User: The target is the YmgD protein from Rhodobacterales: MLRYFSKYVVATACLFTLGGIAQADEAMDKIITTAQPFMHHSCGSVIASYGDDEAQVAEIVRLMAMVSLYNRQIDILAELPEEQDRDGLKDEFIEELEDACDDDPGMLLAGAVDLAVKETMEAFD

The starting binder is a nanobody: QVQLQESGGGLVQAGGSLRLSCAVSGITISEFFMYWYRQAPGKQRELVAIIIMEDVTDYADSAKGRFTISRDNTKNTVYLQMDNLKPEDTAVYYCNAGDIFGSYWGQGTQVTVSS

Predicted starting complex, target first:
Amino acid sequence: MLRYFSKYVVATACLFTLGGIAQADEAMDKIITTAQPFMHHSCGSVIASYGDDEAQVAEIVRLMAMVSLYNRQIDILAELPEEQDRDGLKDEFIEELEDACDDDPGMLLAGAVDLAVKETMEAFD
Amino acid sequence: QVQLQESGGGLVQAGGSLRLSCAVSGITISEFFMYWYRQAPGKQRELVAIIIMEDVTDYADSAKGRFTISRDNTKNTVYLQMDNLKPEDTAVYYCNAGDIFGSYWGQGTQVTVSS
């Protein structure tokens, strides 16, 4: 019974989650602001600048990927609701990103990440 | 199975302090962006604080200077220290973990600040 009403509240709250969408937009605004100093980097230049800090490079990529998912309006939990369907997403994303950056190390990293998001979601379609 | 479990809520008088905890299992919090949200009765859920990257934190305007988000990666736990609490801070507080492959919510902990 609670699950049934929660389902309808969530669906009906598409209008009420306009405010929830605004809160999600607020969180995304902070993610975008945090990403902004890195957005000028190419695949090559991010490694030149931060390559000795693997954790920071991973976080920069994660920030850019979150922006890509938001801009593409992809909700991974809605598209792949079963946990086993999400197995290998990270590995596929890393492969696609490495392929894009290997093909053109001078391309913007944000563009390579966006392409990798697109290719990954198509492979898990 | 991923689980986020908030604790540390309760009733406190205005001007008081609380420390919320979010114990996380099934994922490693250092691989996620960690958030605190809150939702007051009759209002929409709002972002309170975010911790991303190793030491990058940010806060909603209503929380700046009073609230501090932190994490302990060895305990896989995120904290929200809330000082100088006001009645308008009364809400259910939710922990959230987000990355490009998923977003996970806790069940929430009630914070009530009396005048």
């Amino acid at each position: 019974m609670l699950r049934y009403f929660s389902k309808y509240v969530v669906a009906t709250a598409c209008l009420f989650t306009l405010g929830g969408i605004a809160q999600a937009d607020e969180a995304m605004d902070k993610i975008i602001t945090t990403a902004q100093p890195f957005m000028h980097h190419s695949c090559g230049s991010v490694i030149a600048s931060y390559g000795d800090d693997e954790a920071q490079v991973a976080e920069i990529v994660r920030l850019m990927a979150m922006v890509s998912l938001y801009n593409r309006q992809i909700d991974i939990l809605a598209e792949l609701p079963e946990e086993q369907d999400r197995d290998g997403l990270k590995d596929e994303f890393i492969e696609e990103l490495e392929d894009a950056c290997d093909d053109d190390p001078g391309m913007l990293l944000a563009g390579a990440v966006d392409l990798a998001v697109k290719e990954t979601m198509e492979a898990f379609d | 199975q991923v689980q986020l479990q908030e604790s540390g809520g309760g009733l406190v008088q205005a001007g008081g302090s609380l420390r919320l905890s979010c114990a996380v299992s099934g994922i490693t919090i250092s691989e996620f962006f960690m958030y605190w949200y809150r939702q007051a009765p009759g209002k929409q859920r709002e972002l309170v604080a975010i911790i991303i990257m190793e030491d990058v934190t940010d806060y909603a305007d209503s929380a700046k200077g009073r609230f501090t988000i932190s994490r302990d990666n060895t305990k896989n736990t995120v904290y929200l220290q809330m000082d100088n609490l006001k009645p308008e801070d009364t809400a259910v507080y939710y922990c959230n973990a987000g990355d490009i492959f998923g977003s996970y919510w806790g069940q929430g902990t009630q914070v009530t600040v009396s005048s």

Numbering runs sequentially along each chain, without an antibody scheme. How does the nanobody sit?

Advisor: It lies against the target's helices. In CDR1, F33 nestles among target I31, R62, L63 and M66, Y35 rests on target A27, and E31 makes a backbone hydrogen bond with target R62. CDR2 meets target K30, T34 and E59, while framework residues 45 to 47 reach target Q23, E26 and A27. In CDR3, I100 and F101 cover a largely hydrophobic patch around target F93.

All structures and binding effects here are computed predictions, not measurements. Each mutant is compared with the reference, the best design so far.

User: What does Y35→W in CDR1 do?

Advisor: This mutant is expected to be a weaker binder. Tyrosine lies against target A27, but tryptophan yields no reliable placement of the nanobody. The larger ring system may not fit there.

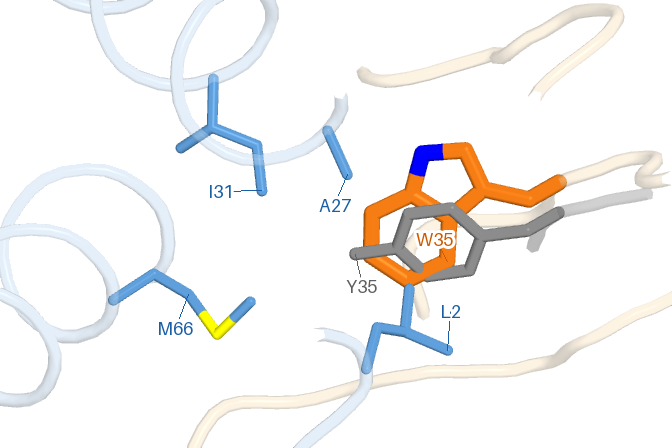
Y35→W near target A27, I31 and M66, with the old side chain gray, the new one orange and target residues blue. Throughout, dashed lines are the polar contacts of just the one model drawn; the description keeps to bonds found in a majority of the models.

User: And F33→I in CDR1 together with F101→L in CDR3?

Advisor: The modelled interface improves, and this becomes the reference. I33 keeps target I31 and M66 but gives up R62 and L63, while L101 keeps target L89 and releases K90 and F93. The pose shifts, bringing binder I50 onto target I31 and binder I52 onto target K30 and L63. Smaller side chains may let CDR2 settle closer, though neither swap can be credited alone.

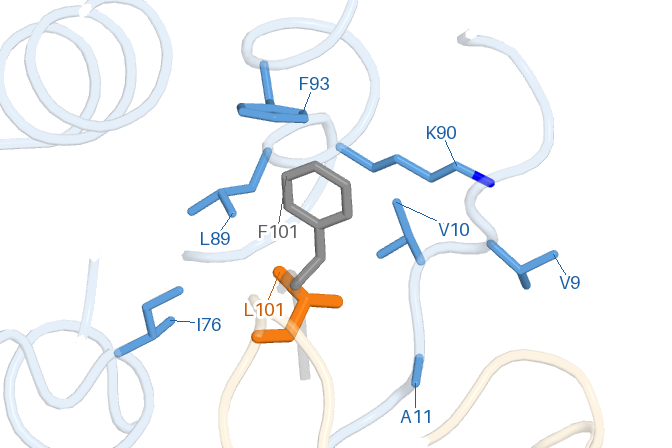
F101→L beside target I76, L89, K90 and F93.

User: What about M53→T in CDR2?

Advisor: A stronger binder is expected, so T53 is carried forward. In the reference, methionine spans target T34, F38, E59 and L63, whereas threonine touches only E59. The nanobody shifts again, with its V56 gaining target T34 and its I52 leaving target L63. A short, polar side chain may suit the acidic neighbor better.

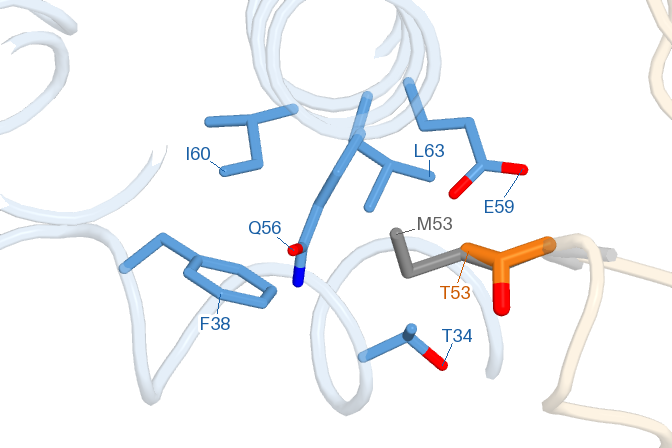
M53→T among target T34, F38, E59 and L63.

User: How does T53→I fare?

Advisor: The modelled interface deteriorates sharply. Threonine's contact with target E59 gives way to an uncertain pose. Isoleucine is similarly branched but larger and without a hydroxyl, so either difference could matter.

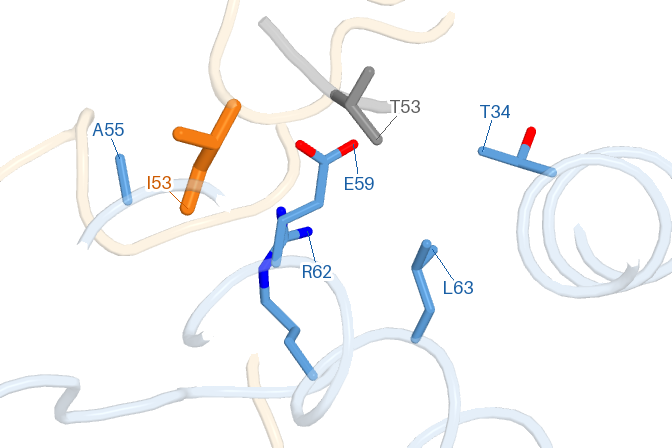
T53→I near target T34, E59, R62 and L63.

User: What happens with Y35→K?

Advisor: Expect a much weaker binder, for which no dependable pose emerges. A flexible, charged chain probably cannot replace the ring against nonpolar target A27. Taken with tryptophan, this suggests that both size and chemistry matter here.

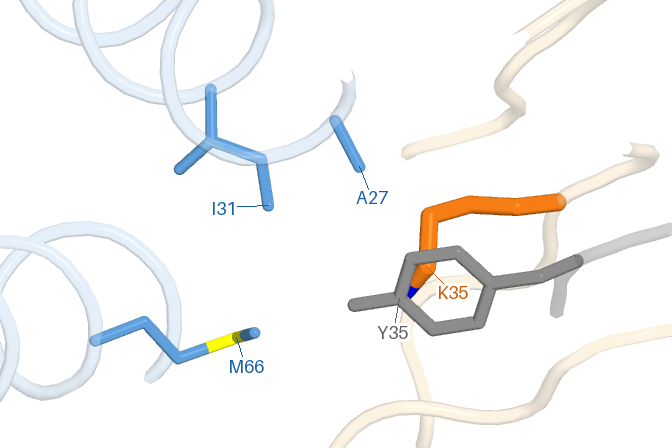
Y35→K near target A27, I31 and M66.

User: And S103→Q in CDR3?

Advisor: The modelled interface improves, and Q103 joins the reference. Both residues merely graze target L77. An unfavorable approach between binder K64 and target K30, both positive, disappears, but the local contacts do not explain the gain.

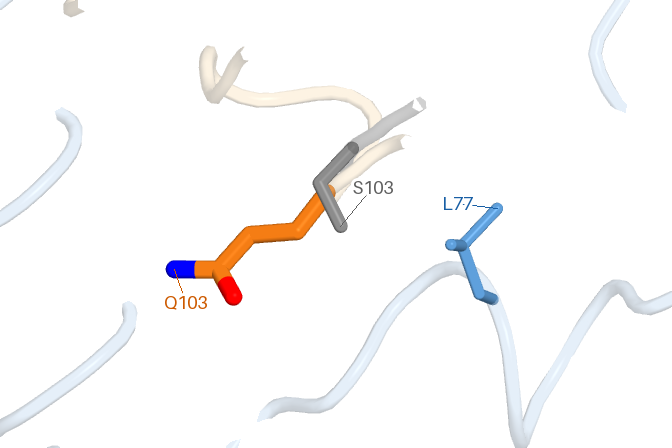
S103→Q beside target L77.

User: What does G102→N in CDR3 do?

Advisor: This mutant is expected to be a far weaker binder. Glycine brushes target L77, while asparagine finds no lasting partner and the nanobody docks differently. In this version of the loop, glycine's compactness or flexibility may help hold the pose.

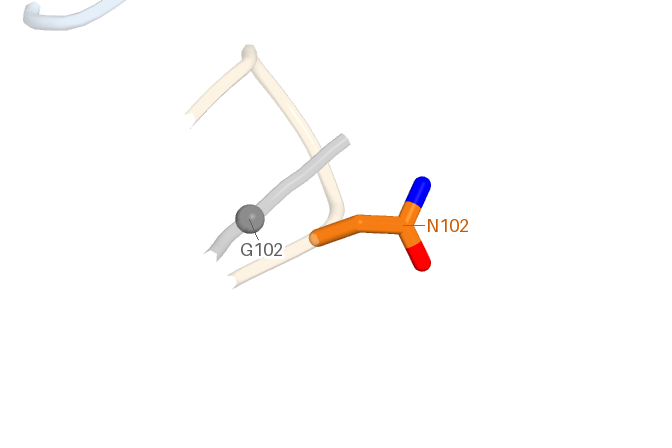
G102→N, with the old binder overlaid on the new pose and no target residue near enough to draw.

User: How about E54→S in CDR2?

Advisor: The modelled interface deteriorates badly, leaving the placement unresolved. E54 sits near the like charge of target E59, yet also forms a backbone hydrogen bond with it. Removing the charge might seem helpful, but glutamate may support the loop shape behind that bond.

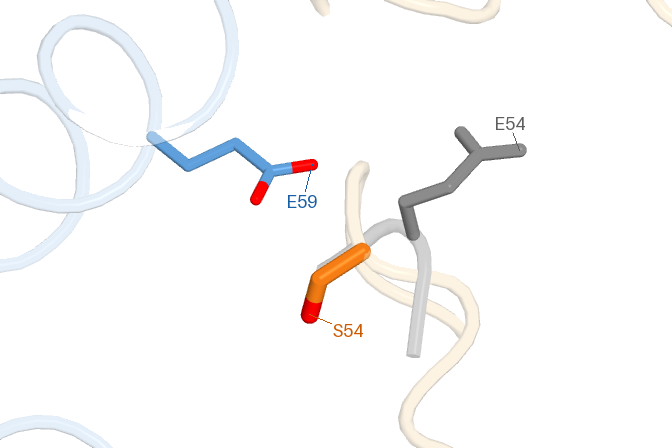
E54→S overlaid on the earlier pose, beside target E59.

User: And D99→Y in CDR3?

Advisor: A much weaker binder is expected. Aspartate forms a salt bridge with target K90, which neutral, bulky tyrosine cannot reproduce, and no convincing pose remains. That charge pair plausibly steadies CDR3 in this reference.

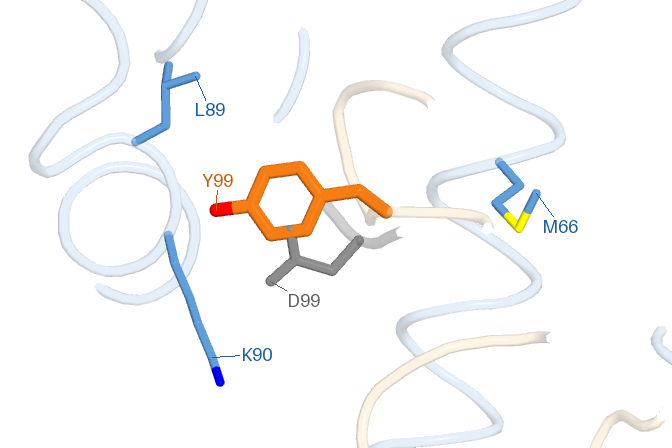
D99→Y near target M66, L89 and K90.

User: What comes of T53→R?

Advisor: The modelled interface deteriorates severely. Arginine could in principle pair with target E59, which threonine touches, but the nanobody finds no clear position. Opposite charge is apparently not enough, perhaps because the long side chain fits poorly.

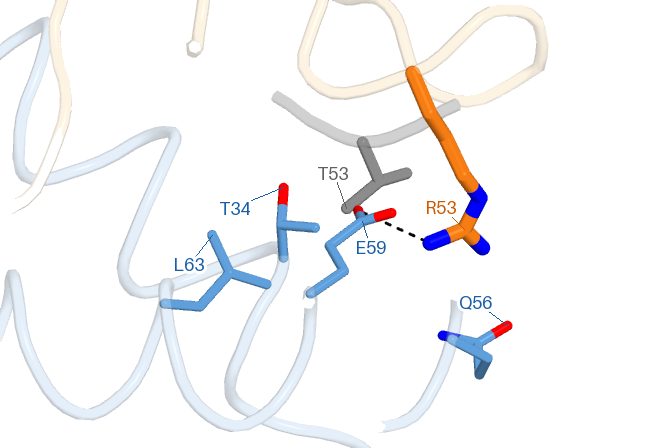
T53→R near target T34, Q56, E59 and L63.

User: What about G102→F?

Advisor: It is expected to be a weaker binder. Phenylalanine trades glycine's light touch on target L77 for one on target R86. The pose shifts, target K90 loses both its salt bridge with binder D99 and its contact with binder I100, and binder K64 nears target K30 again. The ring seems to displace the loop for little return.

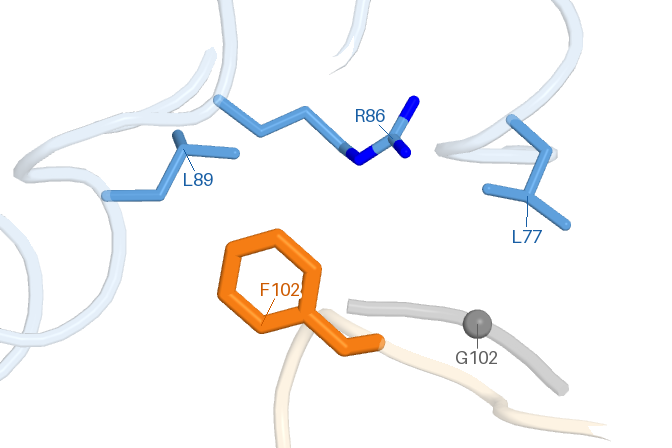
G102→F near target L77, R86 and L89.

User: How does D58→A in CDR2 do?

Advisor: The modelled interface deteriorates greatly. Aspartate lies against target K30 and forms a salt bridge with it. Alanine lacks both the reach and the charge, and the pose becomes uncertain, suggesting that this pair anchors CDR2.

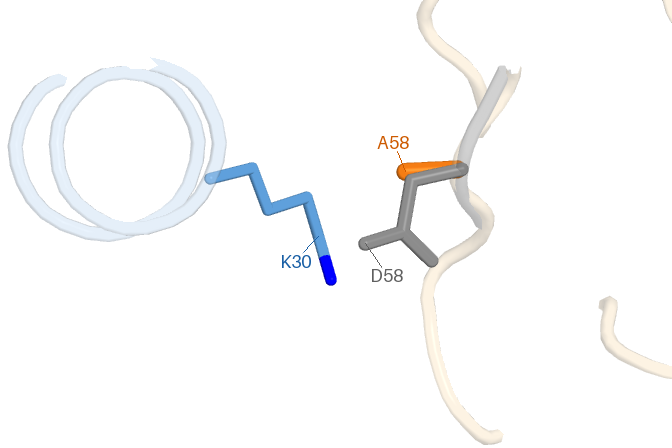
D58→A overlaid on the earlier pose, beside target K30.

User: And T53→A?

Advisor: Expect a far weaker binder, although alanine still touches target E59 as threonine does. The contacts do not explain the drop. Since methionine, isoleucine, arginine and alanine all trail threonine, its combination of compact shape and hydroxyl may be what counts.

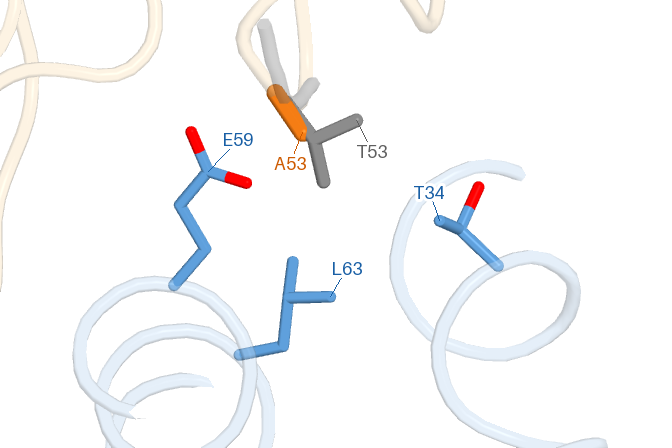
T53→A near target T34, E59 and L63.

User: What if D58→F is combined with I100→G in CDR3?

Advisor: The modelled interface deteriorates. The nanobody adopts another pose, with F58 against target M66 and the salt bridge to target K30 gone. Where I100 meets target L69, K90 and F93, glycine only skims target T33, T34 and P37. A charge pair and a hydrophobic anchor vanish together, so their effects cannot be separated.

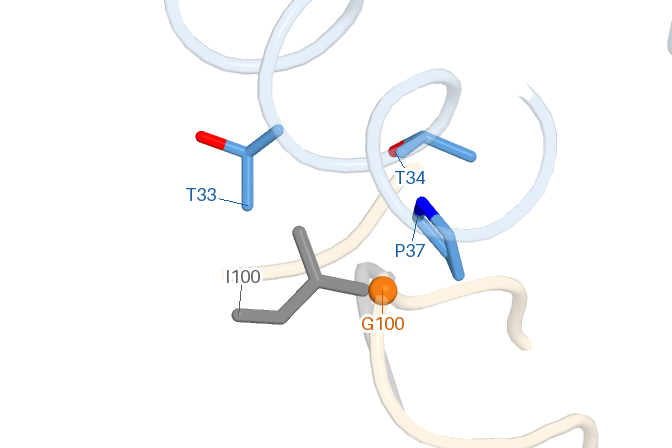
I100→G near target T33, T34 and P37, with the old binder overlaid on the new pose.

User: What does I52→P in CDR2 do?

Advisor: This is expected to be a much weaker binder. Isoleucine covers target K30, I31 and T34, while proline retains only T34. Binder I50 picks up target K30, but binder L47 loses it, and binder I100 leaves target K90. Proline probably fills the space less well and may distort the backbone.

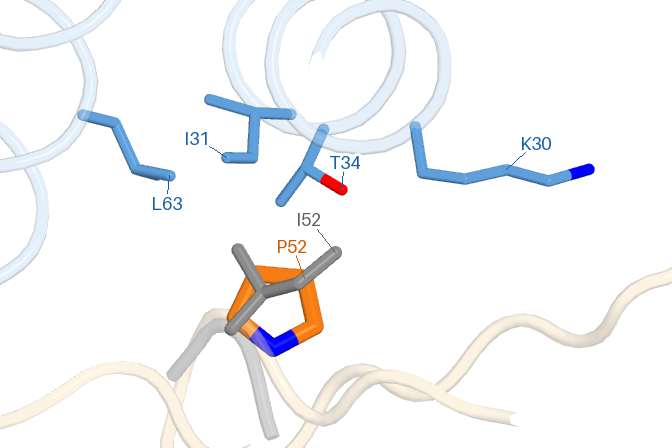
I52→P among target K30, I31, T34 and L63.

User: And Q103→N?

Advisor: The modelled interface is essentially unchanged, and the reference keeps glutamine. Either amide just brushes target L77, so the difference in length seems unimportant.

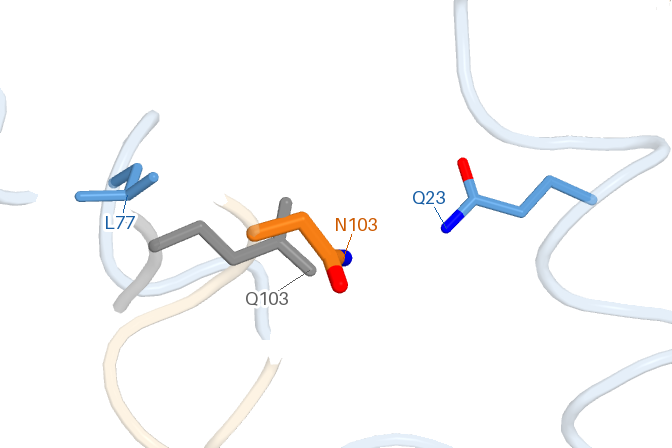
Q103→N near target Q23 and L77.

User: How does L101→F fare?

Advisor: A stronger binder is expected, and it becomes the reference. Leucine touches target L89 and K90, while the restored phenylalanine also reaches target I76, F93 and T120. Binder I100 moves from target L69 and K90 to R62. The ring likely fills this hydrophobic patch better, hinting that the earlier paired gain owes more to F33→I.

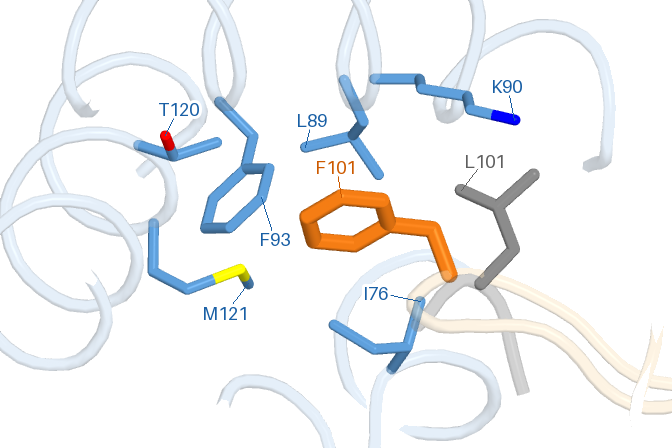
L101→F among target I76, L89, K90, F93 and T120.

User: What does G102→N do on this reference?

Advisor: The modelled interface improves, and the swap is kept. Glycine has no consistent target contact here, whereas asparagine hydrogen-bonds to target R86, and binder Y104 gains a hydrogen bond to target E83. The only difference from the earlier G102→N mutant is phenylalanine at 101, which may position the loop so that the amide reaches its partner.

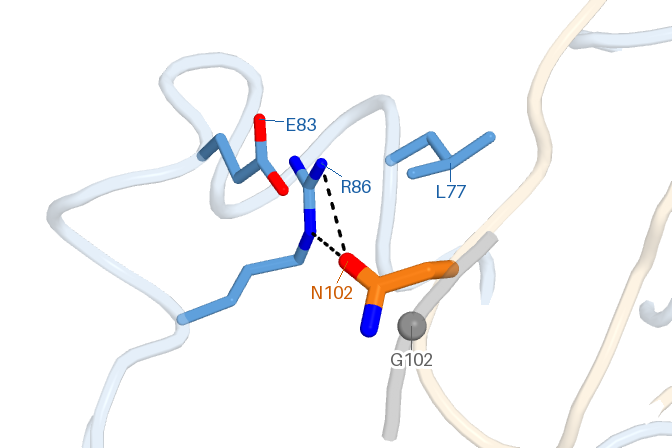
G102→N near target L77, E83 and R86.

User: Which design comes out best overall?

Advisor: That last mutant, which is expected to be a far stronger binder than the start and has a confidently modelled interface. It carries F33→I, M53→T, G102→N and S103→Q: QVQLQESGGGLVQAGGSLRLSCAVSGITISEFIMYWYRQAPGKQRELVAIIITEDVTDYADSAKGRFTISRDNTKNTVYLQMDNLKPEDTAVYYCNAGDIFNQYWGQGTQVTVSS

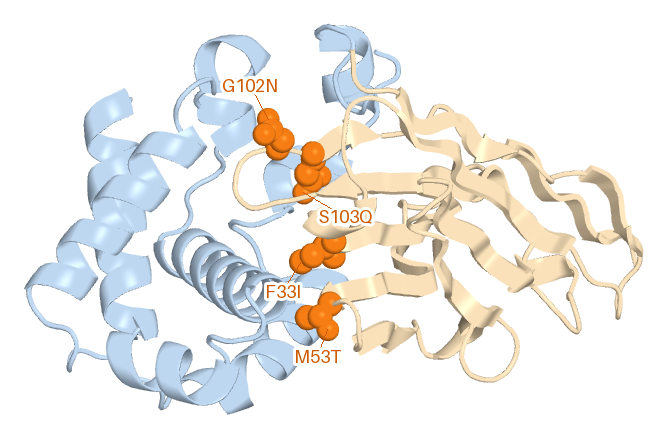
The final complex, with the target pale blue, the binder pale orange and side chains that differ from the start as orange spheres.

User: So what does this target want from a binder?

Advisor: The predictions favor hydrophobic packing in two areas, flanked by polar contacts. Around target A27, I31, T34 and M66, they favor Y35 and aliphatic side chains at binder 33, 50 and 52. Around target I76, L89 and F93, they favor aromatic F101, with I100 alongside.

Among polar binder residues, the preferences are acidic D58 for target K30, compact T53 and its neighbor E54 at target E59, and an amide at 103 near target L77. N102 suits target R86, but is favored only with F101 present. D99 also appears worth keeping, although its salt bridge is not evident in the final pose.

The predictions argue against tryptophan or lysine at 35, proline at 52, replacing T53, phenylalanine at 102, and removing the acids at 54, 58 or 99.